Substitutions in a minibinder modelled against a Hyphomicrobiales lysozyme

Target lysozyme: MTNTTSQKAISLIKTSEGCELRTYLCPAGIPTIGFGHTKTVTKDDVKRRKTITEAEAERLLKADLVEFEAGVRKLVKVPLNDDQFGAMVSFAYNLGIGALASSTLLKKINAKAPLAEIERSWLAWNKARVNGVLKPLAGLTKRRKAEFALFAGK

Starting binder, 90 residues: LSPEQRAFVAQLKEQIRELAEDSDDPAEDVQHDLRRYTKSAFFIYDPEEGREVIDELFAQLRREEELREGVDQFLRSPAFARLLAENSSQ

Structure prediction before any mutation:
Amino acid sequence: MTNTTSQKAISLIKTSEGCELRTYLCPAGIPTIGFGHTKTVTKDDVKRRKTITEAEAERLLKADLVEFEAGVRKLVKVPLNDDQFGAMVSFAYNLGIGALASSTLLKKINAKAPLAEIERSWLAWNKARVNGVLKPLAGLTKRRKAEFALFAGK
Amino acid sequence: LSPEQRAFVAQLKEQIRELAEDSDDPAEDVQHDLRRYTKSAFFIYDPEEGREVIDELFAQLRREEELREGVDQFLRSPAFARLLAENSSQ
């Protein structure tokens, strides 16, 4: 019995991360390629304009998701369907498994809290620092809303 | 623009200037980065704010002769038109 990231959740992650076949710096200044892949990507790769194919981007995403799927399985203590599981994988992939692990969101999910409480805790994770200023980002708000909609079956 | 928005524009302008210095095809590299920076602005800011930010970035870059052609090519490109349409259809 093993949850897997549903196809709806895979599509959400791909849409939210976007696909870039040439190495770039994300808004937070981290070297990135493919569908938000950052492991082993360097600032020198950005300078060299390193590229990959779309097939390689897909392979990297699926490989990257393995550790986040494992992390979510360890953290969640209640039954989930694959859409709910995948929504949490999307959250963890974007924000880090550590952020999920220490979150009020995880506590409420494990307590089987009402969906309205889970929603508020989910949507609160919409901020990042832009040039030293912590602020809500429109793209993070959209992603959190889409993740919660998937989690809630909407 | 707010002080945070002006700092963001200054950061992106410097990144593009550095990229263009090391480039075999500066106009192409500038266009590639501007596509991404336009996406970033609309990711960070709401559509009206994002539009003001990128317009200021383009205006500042166009003042620099070495960057002007790449900027002007991007402004006329189908890619820019699509990004505007995608971020103003609400």

The site on the target comprises a stretch from E20 to G29, the nearby R49, and a second stretch from V130 to K142. The binder faces it mainly with its first two helices. All structures and binding changes here are computed by a model, not measured. Each mutant is compared with the parent sequence, meaning the best design up to that point. Target residues are identified as such, and all others belong to the binder.

E4->D + Q15->M is expected to leave binding about as it is, and the parent sequence is kept. In helix 1, E4 lies against target V130 and forms a salt bridge with target K135. The shorter D4 gives up both for contact with target N131, including a backbone hydrogen bond. Q15 only grazes target L25, whereas the nonpolar M15 rests on target L25 and P27. Gains and losses may cancel.

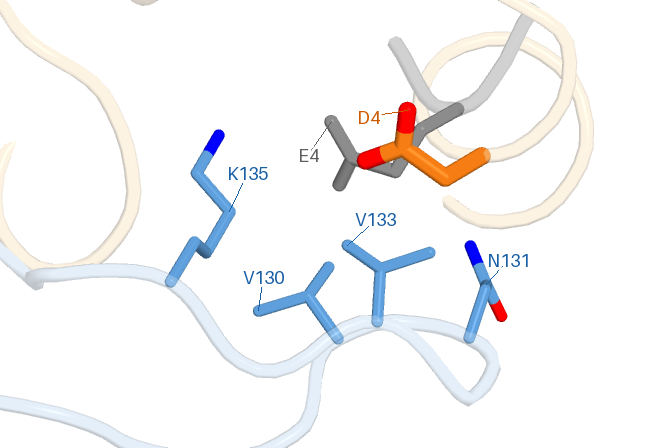
E4->D near target V130, N131 and K135, with the old side chain in gray, the new one in orange and target residues in blue. In every panel, a dashed line is a polar contact in that particular model; the text goes by what most predictions agree on, which may be fewer bonds.

With L12->M + Q15->M, predicted binding stays about level, so neither substitution is retained. M12 reaches target P27, where L12 had no stable contact, and M15 again covers target L25 and P27. Q11, R36 and Y37 gain hydrogen bonds, yet the added contacts bring no clear benefit.

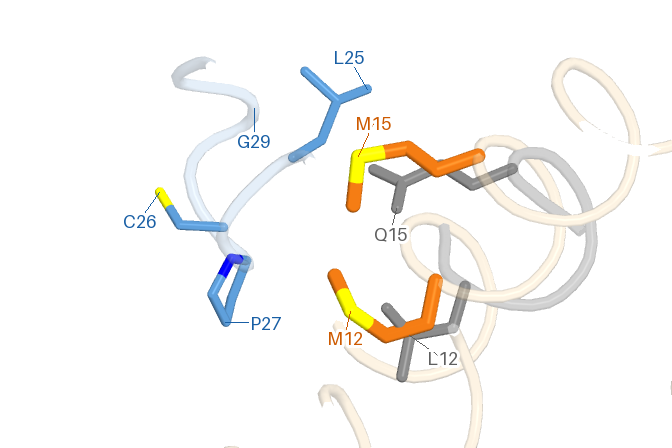
L12->M + Q15->M beside target L25, C26 and P27.

For recognition of the target, E4->R + Q15->D is predicted to be strongly unfavorable. The mutant cannot be placed reliably, so any explanation rests on the parent structure. R4 would replace the acidic partner of target K135 with a like charge, and D15 would bring a charge near the nonpolar target L25.

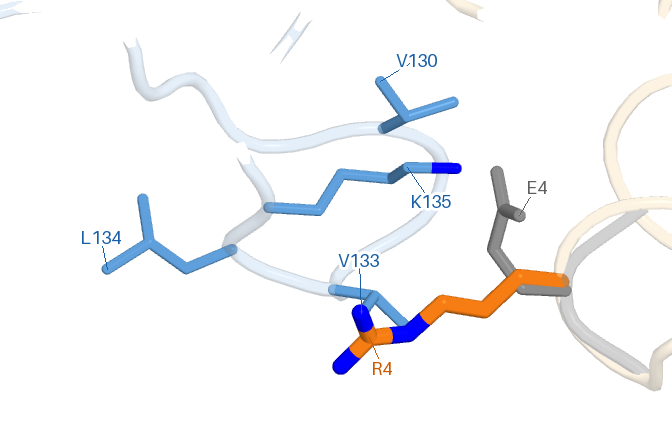
E4->R near target V130, V133 and K135, with the mutant superimposed on the parent pose.

A7->E + F8->W is expected to weaken binding, and no dependable binding mode emerges. In helix 1 of the parent sequence, A7 sits against target N131 and F8 just brushes it. Both replacements are larger, so crowding is possible, though unconfirmed.

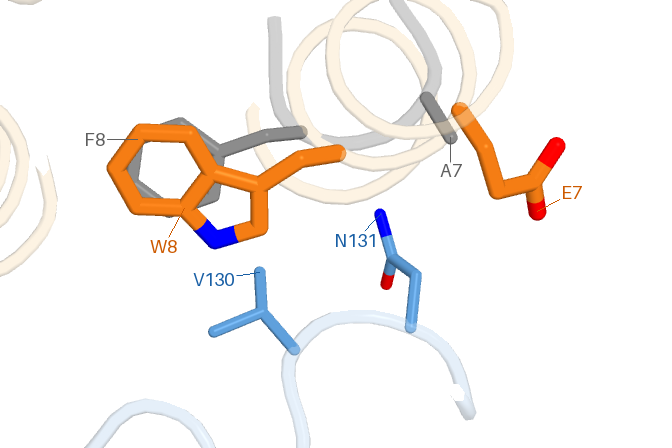
A7->E + F8->W near target V130 and N131.

Predicted binding falls steeply with A7->E + F8->A, again without a reliable pose. Shrinking position 8 thus fares worse than enlarging it. The shared E7 may fit poorly beside target N131, and removing the aromatic ring may add a further cost.

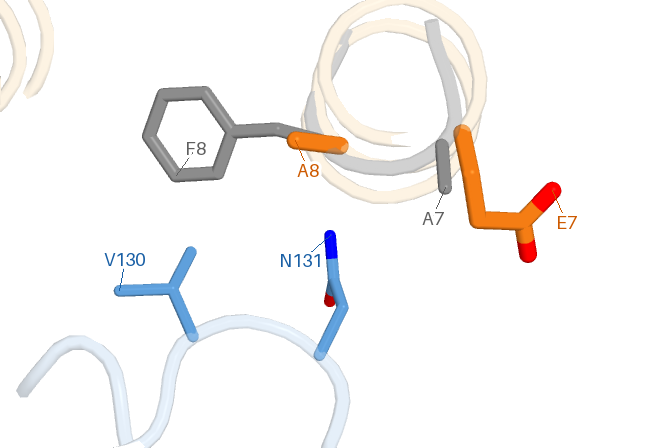
A7->E + F8->A near target V130 and N131.

The modelled effect of E4->K + R36->Y is strongly unfavorable, and the binder's placement becomes uncertain. Lysine again puts a positive charge where E4 paired with target K135. In helix 2, R36 lay on target Y24 and hydrogen-bonded to the backbone of target L25, an arrangement a rigid tyrosine may not reproduce. Either substitution could be responsible.

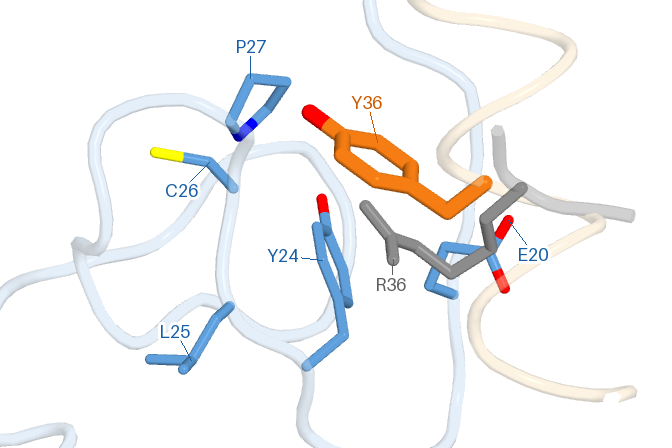
R36->Y near target E20, Y24 and L25.

D29->L + Y45->R is expected to weaken binding greatly, and the model settles on no convincing complex. D29 in helix 2 forms salt bridges with target R22 and R49, which leucine cannot do. The loop residue Y45 has only glancing contacts, but one is with target K135, which could repel an arginine.

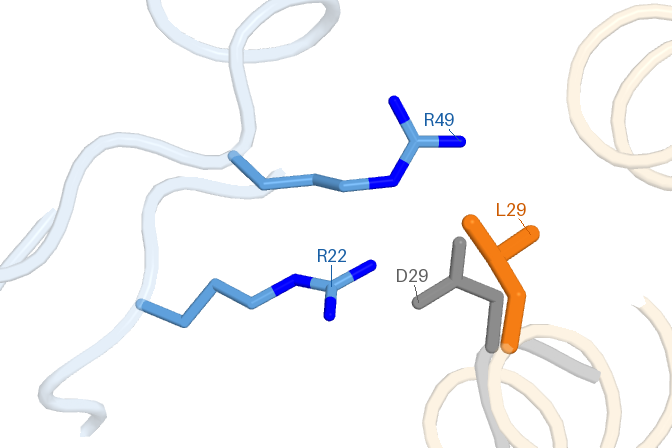
D29->L near target R22 and R49, with the mutant superimposed on the parent pose.

With Q15->M + H32->F, predicted binding rises sharply, and this mutant becomes the parent sequence. H32 in helix 2 touched only target R22, while the phenyl ring of F32 spreads across target E20, R22 and Y24. M15 covers target L25 and P27, and F8, Q11 and L12 also engage target P27, although K39 loses its salt bridge to target E20. Because the earlier M15 mutants were neutral, F32 is the likelier source of the gain, but the two may cooperate.

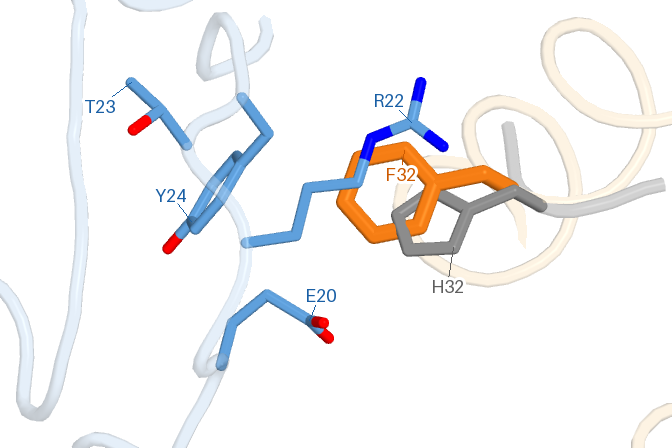
H32->F beside target E20, R22 and Y24.

A7->G + R36->I is favorable in the model, and both substitutions are carried forward. Glycine largely withdraws from target N131. I36 keeps the packing that R36 had on target E20 and Y24, without its salt bridge to the former or hydrogen bond to the latter. K39 recovers its bridge to target E20, and I44 returns to target V130. A compact hydrophobic residue may suit the tyrosine ring while leaving the acid to K39, though G7 could also contribute.

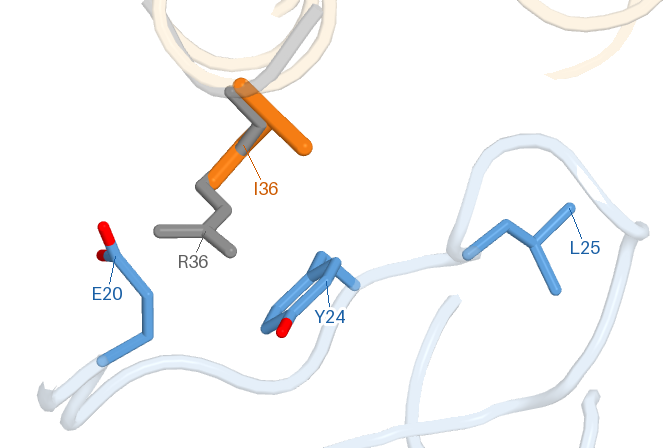
R36->I beside target E20, Y24 and L25.

L19->A + F32->H is expected to weaken binding and is not adopted. A19 in helix 1 preserves the backbone hydrogen bond that L19 made to target R49. H32 touches and hydrogen-bonds to target R22 but loses target Y24, suggesting that the polar bond is a poor exchange for aromatic packing. The smaller side chain at 19 may also carry a cost.

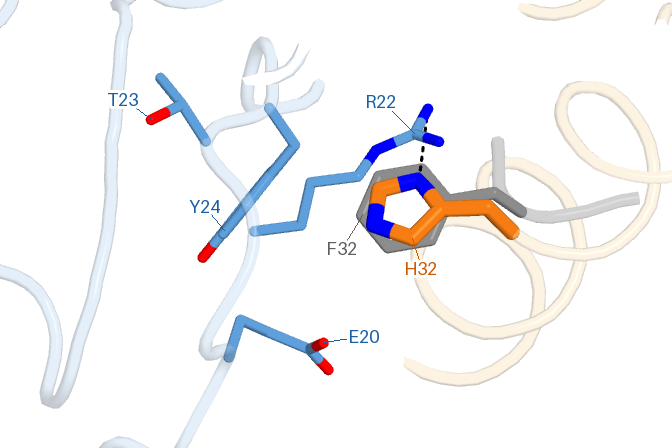
F32->H beside target E20, R22 and Y24.

Predicted binding drops heavily with D29->W + R35->V. Three salt bridges from helix 2 disappear: those of D29 with target R22 and R49, and that of R35 with target E20. Neither new side chain finds a lasting contact, and the binder shifts position. The charged pairs probably help hold the helix in register.

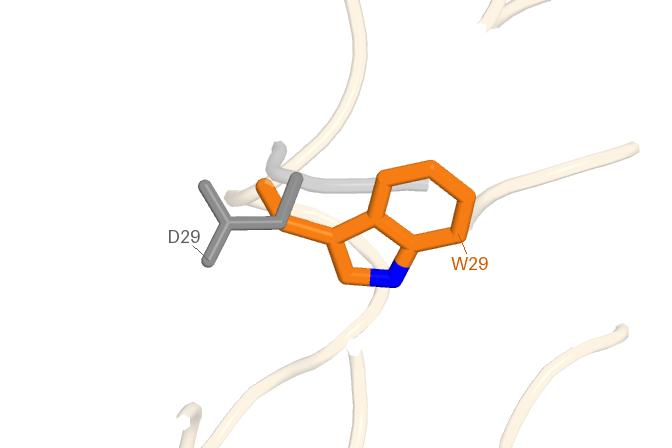
D29->W, with the parent binder superimposed on the new pose and no target residue near enough to draw.

F8->L + Y37->R is computed to be strongly unfavorable. F8 lay against target P27 and V130, whereas L8 merely skims target N131. R37 in helix 2 retains the hydrogen bond of Y37 to the backbone of target L25 but leaves target P27. Q11 and L12 also lose that proline, and E4 loses its bridge to target K135. The two aromatic rings appear to support a cluster around the proline.

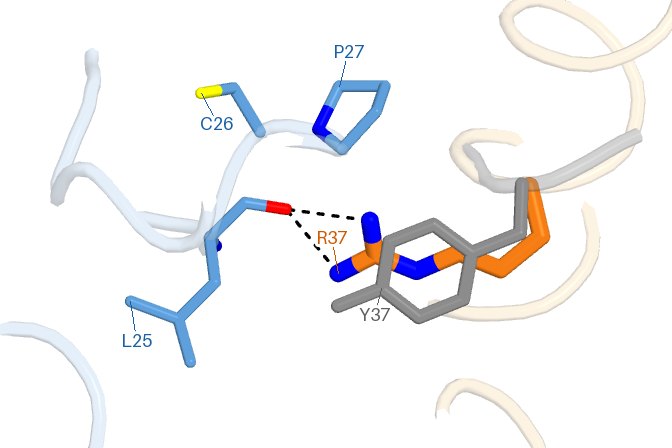
Y37->R beside target L25, C26 and P27.

E4->R + Q11->T is expected to weaken binding. R4 still touches target V130 and gains a backbone hydrogen bond to target N131, but its charge now lies close to target K135, the former salt-bridge partner. T11 in helix 1 seems too short to keep the hydrogen bond from Q11 to the backbone of target P27. Both changes plausibly contribute.

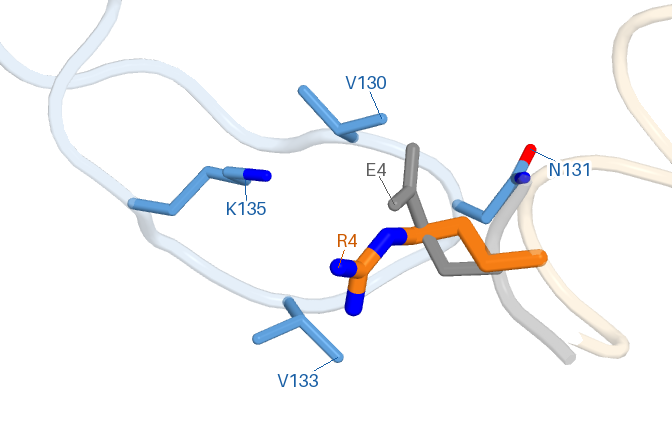
E4->R near target V130, N131 and K135.

With S40->H + D46->L, predicted binding goes down. H40 in helix 2 touches target P27 just as serine did, and the loop residue 46 remains at the fringe of target A138. The contacts do not explain the decline.

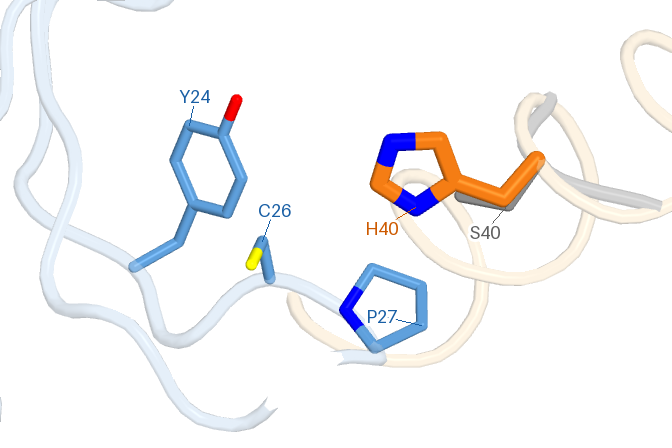
S40->H beside target Y24, C26 and P27.

The predicted effect of E4->D + I36->R is strongly unfavorable. D4 keeps the bridge to target K135 and gains a backbone hydrogen bond to target N131, but leaves target V130 and V133. R36 regains its polar bonds to target E20 and Y24, while K39 loses target E20 and I44 loses target V130. This reverses the pattern seen when I36 was introduced and suggests that R36 competes with K39, although D4 may share the cost.

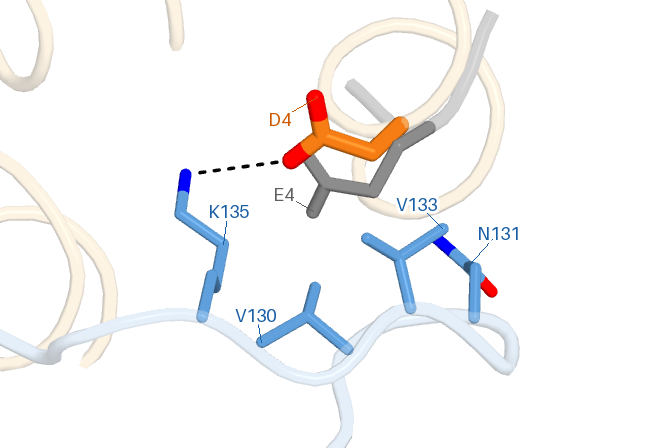
E4->D near target V130, N131, V133 and K135.

L12->I + F32->L is expected to weaken binding. I12 stays on target P27, but L32 reaches only target R22 and no longer Y24. F8 leaves target P27, and D29 loses its bridge to target R22, though D33 gains one to target R49. As with histidine, the loss of the tyrosine suggests that position 32 benefits from a broad phenyl ring.

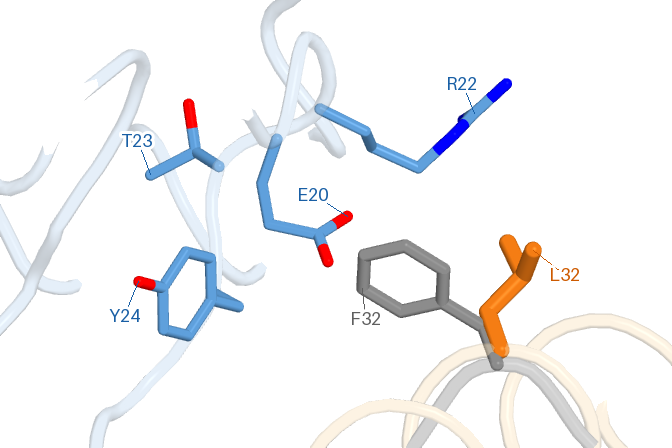
F32->L beside target E20, R22 and Y24.

Predicted binding goes up with S40->F + D46->E, and both substitutions are kept. Serine touched only target P27, whereas F40 covers target Y24, C26 and P27. E46, like D46, scarcely meets target A138. M15 and L19 settle on target L25, while L19 gives up its backbone bond to target R49. Wider nonpolar coverage by F40, which histidine did not provide, is the likely explanation, though it is not tested alone.

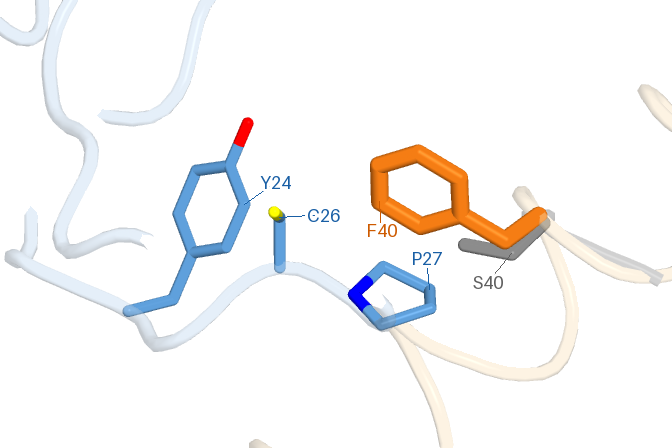
S40->F beside target Y24, C26 and P27.

This last mutant is the best design overall. It carries A7->G + Q15->M + H32->F + R36->I + S40->F + D46->E, has a confidently modelled interface, and is predicted to bind far better than the starting binder.

Final binder: LSPEQRGFVAQLKEMIRELAEDSDDPAEDVQFDLRIYTKFAFFIYEPEEGREVIDELFAQLRREEELREGVDQFLRSPAFARLLAENSSQ

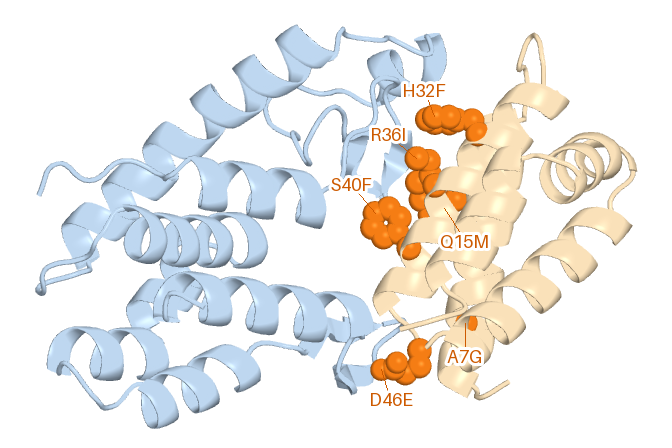
The final complex, with the target in pale blue, the binder in pale orange and side chains that differ from the start as orange spheres.

Because substitutions come in pairs, preferences at single positions are inferences. The predictions favor broad nonpolar coverage of the target from Y24 to P27. This means phenylalanine at binder positions 32 and 40, a compact hydrophobic residue at 36, and F8, L12, M15 and Y37 around target P27, with Q11 bonding to its backbone. At the second stretch, F43 and I44 pack on target L137 and make backbone hydrogen bonds with target A138; neither was varied.

Around this core, the predictions favor complementary charges: glutamate at 4 for target K135, aspartate at 29 for target R22 and R49, and basic residues at 35 and 39 for target E20. They disfavor a positive charge at 4, glutamate at 7, nonpolar replacements at 29 and 35, a return to arginine at 36, and the loss of the aromatic residues at 8, 32 and 37.